Client: My target is a PadR family transcriptional regulator from Rummeliibacillus: MSKHLNRKQSRHLPAFILLFLRKQKLYGSQILEIFQTIKPKSMQVDGGGIYRVLRELEEEGFVSSEWITEGEGRPKRIYEINESGLQELDKWYEDILGRKQMLDYFIEKYEEGQKGDGNE

The starting nanobody is: EVQLVESGGGLVQPGGSLRLSCAASGFTSSNILYAWFRQAPGKEREFVAESLSPDNISYGASVVGRFTMSRDDSKNTVYLQMNSLRAEDTAVYYCAAMDLDEDRGGFAYWGQGTLVTVSS

In silico complex, binder last:
């Protein structure tokens, strides 16, 4: 019995985070919630992964954050994309577009084999 | 059952140094974001520093260059070395933690705090 290949957490996590932040400022918990709504069931996304990518994006200068310390007494960071982050998002879009085209080609060729070519 | 216990606070003269410690226990995960916050009388809590890992640490603007955070995961202990102390650094200092595998919407775990007084 062959083992399934493990599916890793999305390597495009930074791209999606920047995309969500283009629309509005968000807390890390809100970003996780959006992912849980849209992800394929085979994908795993957790809070640790979200916070690590947010930290990396801030260190690279693509987002900024502010501490919100009011309310329930649990400090939270709210994140905002900046102009450098918008430019980085454009680069991610171009990369993702190329990857999508490759995947579309794979799916088309696979489906051609499944449906037969008329010689069957 | 999670506990964070700060120690090392005290009275120190301006320009002096002090080292705070935070002993952590009761976490079932190794994926912990530790932070230091402080609260001066009549003020909101202020972010001081946070450590995603031993090699990934960030600081609040008011303390960068003067304070150094570190963590020793083998001892479950977090430190804050405070140098060039000023009167405005007077506050209760809190150790806080977020279990990144739980994602409870912020820092859910807090110590009791340790008082640092900078005064001549």
């Amino acid at each position: 019995m062959s083992k399934h290949l493990n599916r890793k957490q999305s390597r495009h996590l930074p791209a999606f985070i920047l995309l969500f932040l283009r629309k509005q400022k968000l807390y890390g918990s809100q970003i996780l919630e959006i992912f849980q709504t849209i992800k394929p069931k085979s994908m795993q996304v957790d809070g640790g992964g979200i916070y690590r990518v947010l930290r990396e994006l801030e260190e690279e200068g693509f987002v900024s954050s502010e501490w919100i310390t009011e309310g329930e007494g649990r400090p939270k960071r709210i994140y905002e994309i900046n102009e450098s982050g918008l430019q980085e998002l454009d680069k991610w879009y171009e990369d993702i577009l190329g990857r999508k085209q490759m995947l579309d080609y794979f799916i088309e060729k696979y489906e051609e084999g499944q449906k037969g070519d008329g010689n069957e | 059952e999670v506990q964070l216990v700060e120690s090392g606070g005290g009275l120190v003269q301006p320009g002096g140094s002090l080292r705070l410690s935070c002993a952590a226990s009761g976490f079932t995960s190794s994926n912990i974001l530790y932070a230091w916050f402080r609260q001066a009388p009549g003020k909101e809590r202020e972010f001081v520093a946070e450590s995603l890992s031993p090699d990934n640490i960030s600081y609040g603007a008011s303390v960068v260059g003067r304070f150094t955070m570190s963590r020793d995961d083998s001892k479950n202990t977090v430190y804050l070395q405070m140098n060039s102390l000023r009167a405005e650094d007077t506050a209760v200092y809190y150790c806080a933690a977020m279990d990144l595998d739980e994602d409870r919407g912020g820092f859910a775990y807090w110590g009791q705090g340790t008082l640092v007084t900078v005064s001549s």

How does it sit?

Consultant: Every structure and outcome here is predicted, with no measurements behind it. Numbering runs sequentially along each chain. The binder's Phe37, Phe47, Phe107 and Trp110 gather around target Trp67 and Pro75. In CDR2, Glu50 forms salt bridges with target Arg55 and Arg77, while CDR3's Met98 and Leu100 lie against target Tyr51.

Client: Leu100 also touches target Gly48. Frankly, is Leu100 to Ile bad news for binding?

Consultant: No, the prediction is neutral, so the starting design stays. Ile100 meets target Gly47 and Tyr51, though binder Met98 loses its contact with that ring. A similar hydrophobic side chain apparently serves.

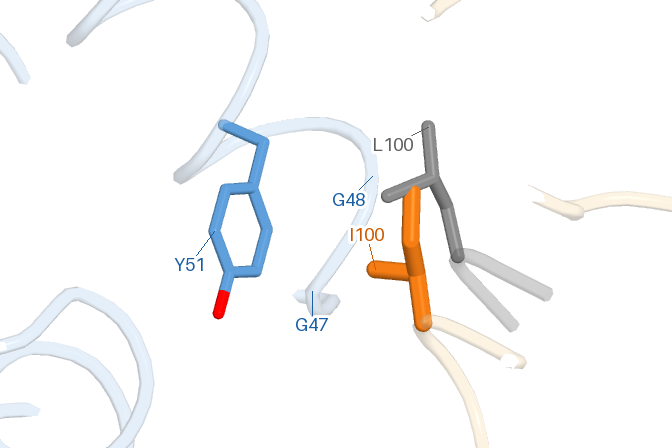
Leu100 to Ile beside target Gly47, Gly48 and Tyr51, with the old side chain gray, the new orange and target residues blue. The close-ups each come from a single predicted structure, whose polar contacts are dashed; only those that persist from model to model count as bonds in the text.

Client: Leu52 in CDR2 rests against target Arg52. Is Leu52 to Trp likely to strengthen binding?

Consultant: No, it is predicted to weaken it. No reliable placement emerges for this mutant; the indole may be too bulky beside the target helix.

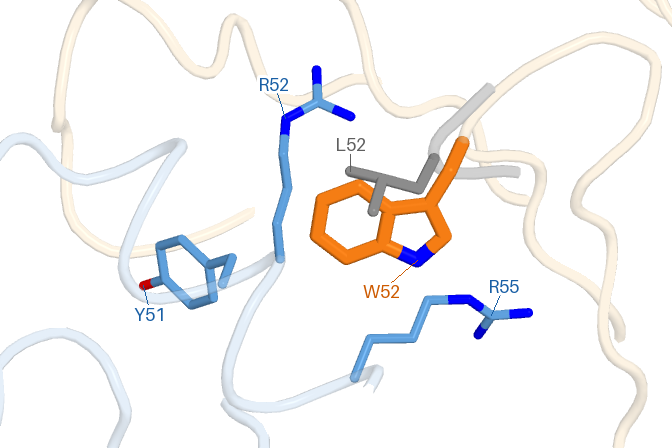
Leu52 to Trp near target Tyr51, Arg52 and Arg55.

Client: Leu33 in CDR1 grazes target Arg55, and Ser58 in CDR2 grazes target Arg55 and Arg77. Classify Leu33 to Phe with Ser58 to Arg: enhancing, neutral or detrimental?

Consultant: Neutral, as modelled, so neither is kept. Phe33 reaches target Tyr51, and Arg58 forms a salt bridge with target Glu58. Its positive charge also approaches target Arg55 and Arg77, perhaps cancelling the gains.

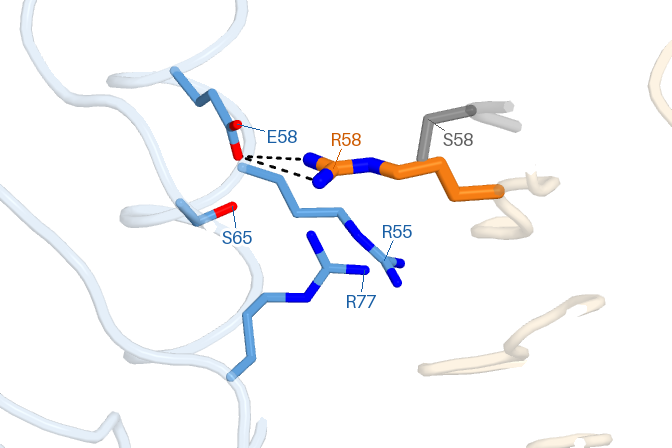
Ser58 to Arg among target Arg55, Glu58, Ser65 and Arg77.

Client: In CDR3, Leu100 contacts target Gly48 and Tyr51, and Ala108 contacts target Arg74. True or false: Leu100 to Pro with Ala108 to Pro strengthens binding.

Consultant: False; predicted binding gets weaker, and the pose is uncertain. Proline restricts the backbone and could distort the loop, but either change might be responsible.

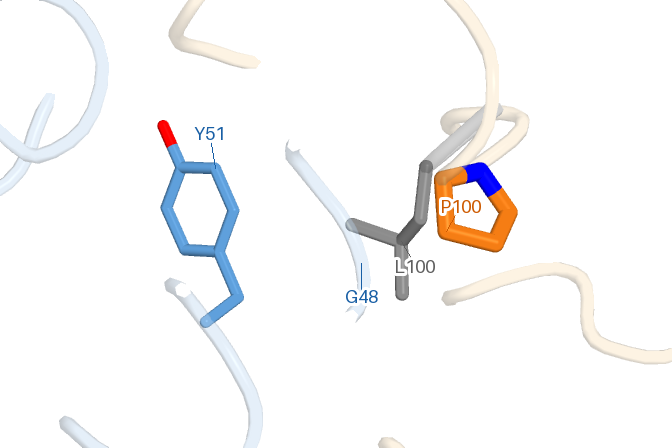
Leu100 to Pro, laid onto the earlier pose, with target Gly48 and Tyr51.

Client: Also in CDR3, Asp101 has no steady contact, and Arg104's backbone hydrogen-bonds to target Arg74. Is the mutant with Asp101 to Asn and Arg104 to Lys a stronger binder?

Consultant: Yes, it is predicted to be stronger and becomes the running best. Lys104 keeps the backbone bond, Asn101 hydrogen-bonds to the backbone of target Gly47, and binder Asn31 gains a bond to target Asp46. Removing a negative charge near that aspartate may help, although neither change is tested alone.

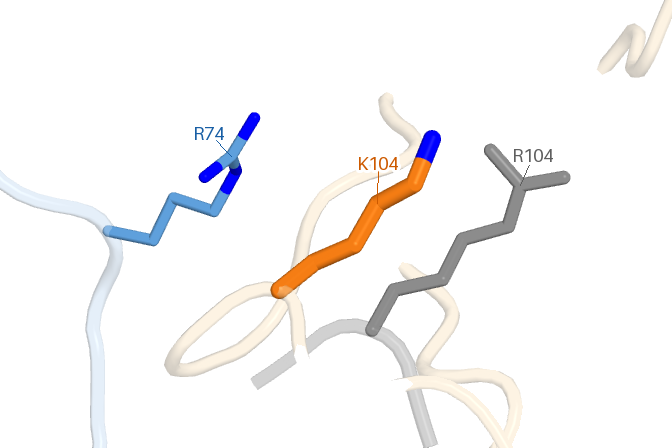
Arg104 to Lys beside target Arg74.

Client: Asn56 in CDR2 lies against target Arg55, hydrogen-bonding through side chain and backbone, while Ser58 only brushes the target. Honestly, is Asn56 to Lys with Ser58 to Asn bad news?

Consultant: Yes, predicted binding suffers badly, with no dependable pose. Lysine may sacrifice a hydrogen bond and repel the arginine, but the two effects cannot be separated.

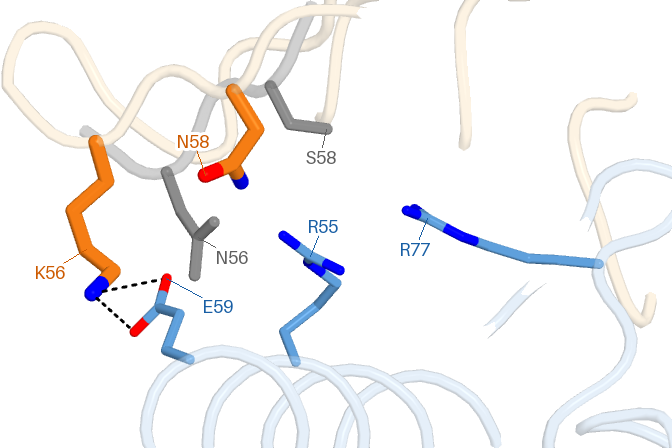
Asn56 to Lys and Ser58 to Asn near target Arg55, Glu59 and Arg77.

Client: Glu50 pairs with target Arg55 and Arg77. Is Glu50 to Trp likely to strengthen binding?

Consultant: No, it is expected to weaken it greatly. The new contacts are uncertain, but a bulky neutral ring cannot replace those salt bridges, which probably explains the loss.

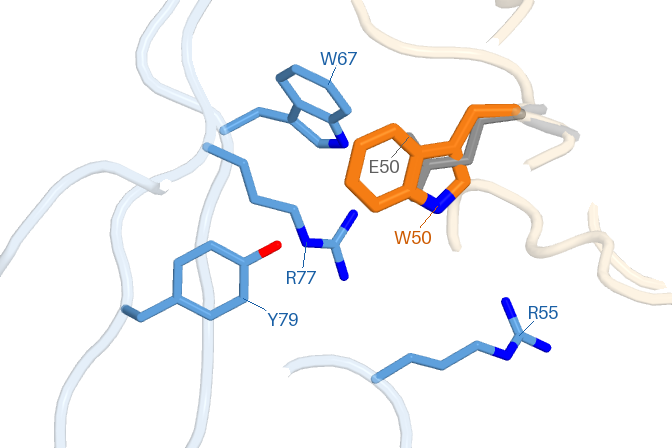
Glu50 to Trp among target Arg55, Trp67, Arg77 and Tyr79.

Client: Gly105 in CDR3 skims target Ser29, Arg74 and Lys76. Is Gly105 to Ala enhancing, neutral or detrimental?

Consultant: Neutral in the prediction, so glycine stays. The added methyl meets target Lys76 and binder Glu50 reaches target Trp67, but binder Asn56 and Lys104 lose their backbone hydrogen bonds. It looks like an even trade.

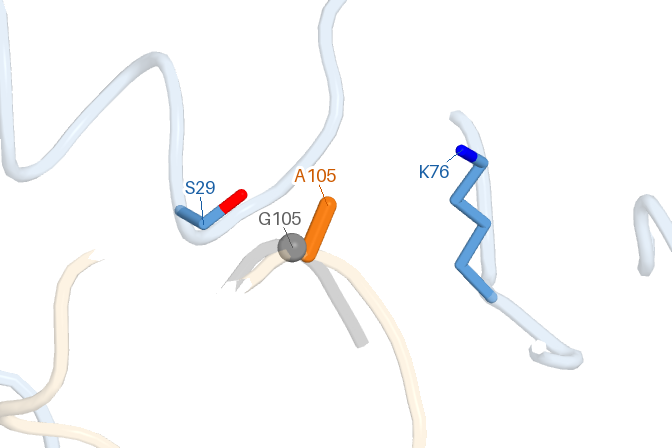
Gly105 to Ala beside target Ser29 and Lys76.

Client: Asn101 bonds to the backbone of target Gly47. True or false: Asn101 to Phe strengthens binding.

Consultant: False; computed binding gets much weaker, and no convincing pose appears. A phenyl ring cannot make that hydrogen bond and may crowd the target backbone.

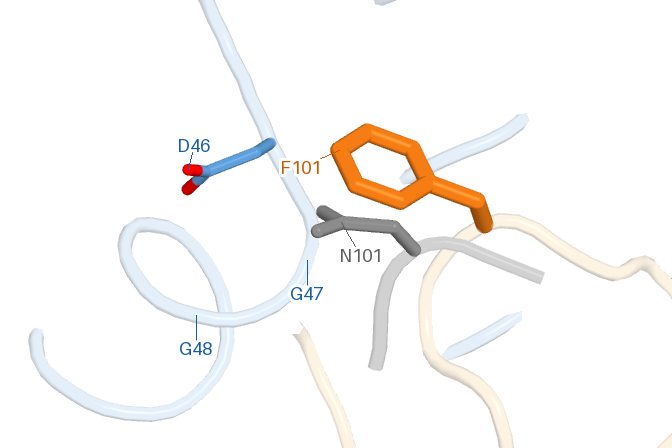
Asn101 to Phe near target Asp46, Gly47 and Gly48.

Client: Leu100 now covers target Gly47, Gly48 and Tyr51. Is the Leu100 to Gln mutant a stronger binder?

Consultant: No, it is predicted to be far weaker. Its placement is unreliable, but a polar amide plausibly suits this patch poorly, since burying it costs favorable interactions with water.

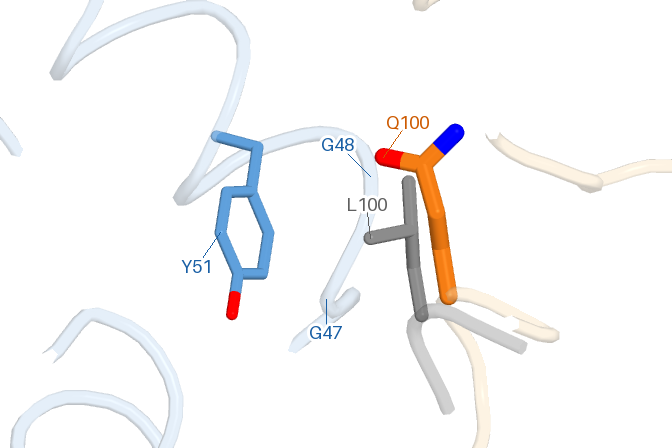
Leu100 to Gln, laid onto the earlier pose, with target Gly47, Gly48 and Tyr51.

Client: Asn31 in CDR1 hydrogen-bonds to target Asp46. Plainly, is Asn31 to Arg bad news?

Consultant: Yes, modelled binding suffers severely, leaving the pose unclear. Arginine can pair with aspartate, but here it may be too long, or be repelled by nearby target Arg52.

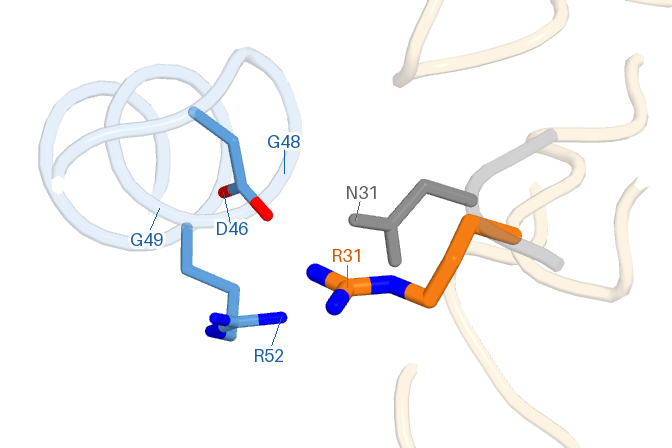
Asn31 to Arg near target Asp46, Gly48, Gly49 and Arg52.

Client: Gly106 in CDR3 lightly touches target Arg74, Pro75 and Lys76. Is Gly106 to Arg likely to strengthen binding?

Consultant: No, the prediction is weaker binding, without a trustworthy pose. Adding positive charge beside two basic residues could be the cause, as could losing glycine's flexibility.

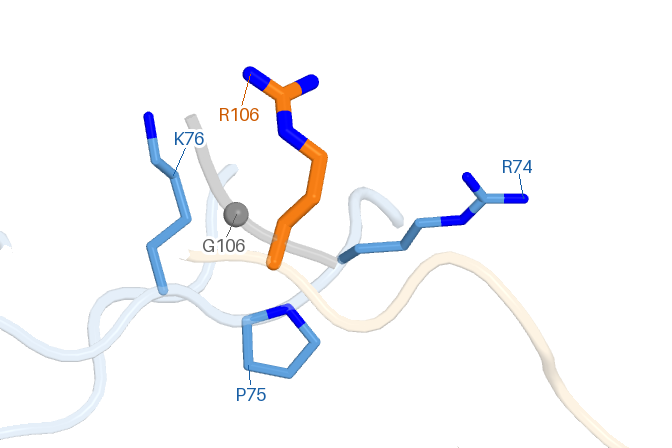
Gly106 to Arg beside target Arg74, Pro75 and Lys76.

Client: Phe107 in CDR3 leans on target Trp67 and shares a backbone-to-backbone hydrogen bond with target Pro75. How would you classify Phe107 to Trp?

Consultant: Strongly detrimental to predicted affinity. The contacts cannot be assigned with confidence, but the larger ring may simply not fit.

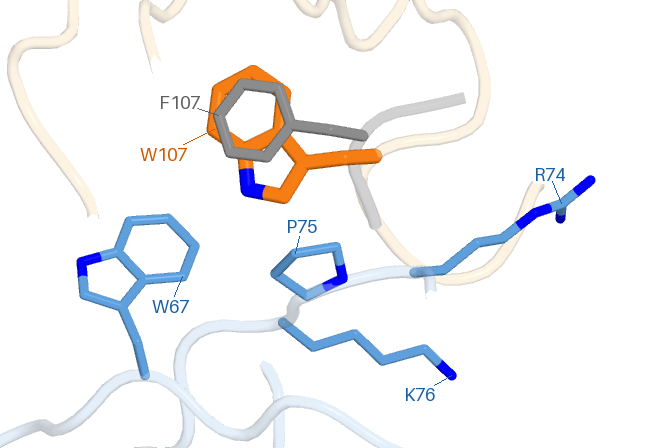
Phe107 to Trp among target Trp67, Arg74, Pro75 and Lys76.

Client: Starting from those same contacts, true or false: Phe107 to Leu strengthens binding.

Consultant: True, predicted binding improves, and Leu107 joins the running best. It keeps both contacts, and binder Asp103 gains a hydrogen bond to the backbone of target Ser29. Binder Asn31 loses its bond to target Asp46, while Glu50 and Asn56 each lose a contact with target Arg55. The smaller hydrophobic side chain may let CDR3 settle better, though the contacts alone do not explain the gain.

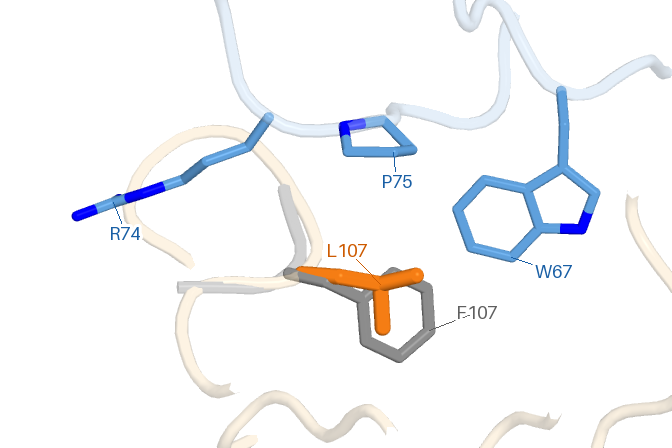
Phe107 to Leu beside target Trp67, Arg74 and Pro75.

Client: Leu100 currently sits against target Gly48 and Tyr51. Is the Leu100 to Met mutant a stronger binder?

Consultant: Yes, stronger as modelled, making it the running best. Met100 touches the same residues, and binder Ser58 gains a hydrogen bond to target Arg55. Methionine is nonpolar, unlike glutamine, and unbranched, unlike leucine or isoleucine, so it may follow this surface more closely.

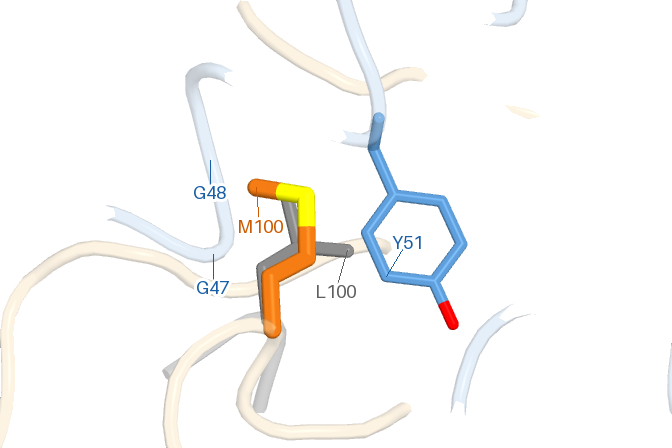
Leu100 to Met beside target Gly47, Gly48 and Tyr51.

Client: Ile57 in CDR2 scarcely reaches target Arg55, while Leu107 holds target Trp67 and Pro75. Candidly, is Ile57 to Val with Leu107 to Phe bad news?

Consultant: Yes, predicted binding suffers greatly. Both positions keep their contacts, and Lys104 regains its backbone bond to target Arg74. However, binder Asp103 lets go of target Ser29, and binder Arg45 leaves target Pro75. That fits the earlier preference for leucine at 107, though valine may contribute.

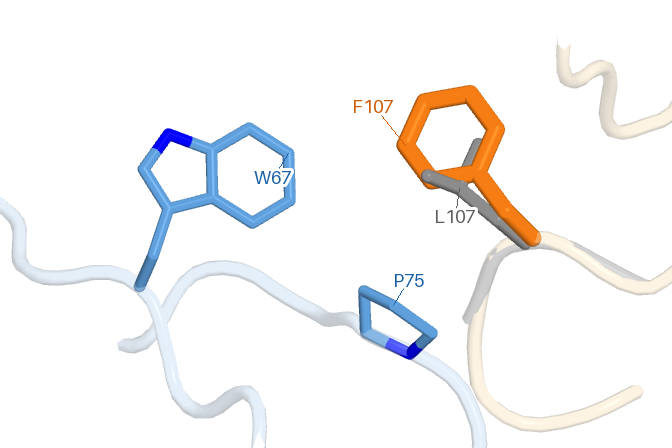
Leu107 to Phe beside target Trp67 and Pro75.

Client: Which design is best overall?

Consultant: The one carrying Leu100 to Met, Asp101 to Asn, Arg104 to Lys and Phe107 to Leu: EVQLVESGGGLVQPGGSLRLSCAASGFTSSNILYAWFRQAPGKEREFVAESLSPDNISYGASVVGRFTMSRDDSKNTVYLQMNSLRAEDTAVYYCAAMDMNEDKGGLAYWGQGTLVTVSS

It is predicted to bind far better than the start, with moderate confidence in its interface.

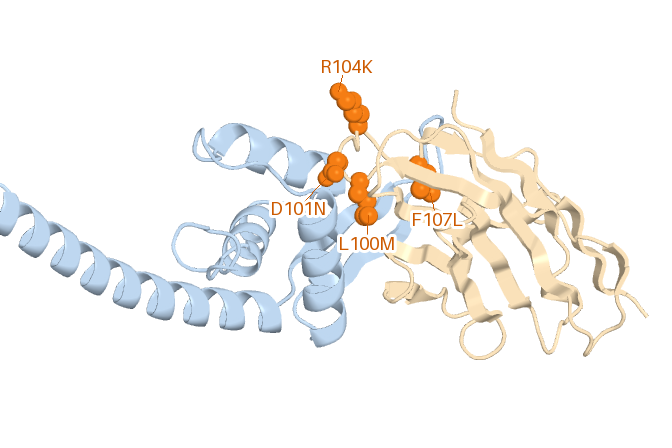
The final complex, with the target pale blue, the binder pale orange and changed side chains as orange spheres.

Client: What does this target want from a binder?

Consultant: The predictions favor hydrophobic side chains of the right shape: flexible methionine at binder position 100 against target Gly48 and Tyr51, and leucine rather than an aromatic at 107, alongside the framework rings around target Trp67 and Pro75. They also favor acidic Glu50 facing target Arg55 and Arg77, supported by polar Asn56 and Ser58, and a small hydrogen-bonding residue at 101, though Asn101's gain comes together with Lys104.

They discourage large rings at binder positions 50, 52, 101 and 107, glutamine at 100, and arginine at 31 or 106. The paired prolines at 100 and 108, and Lys56 with Asn58, also fare poorly.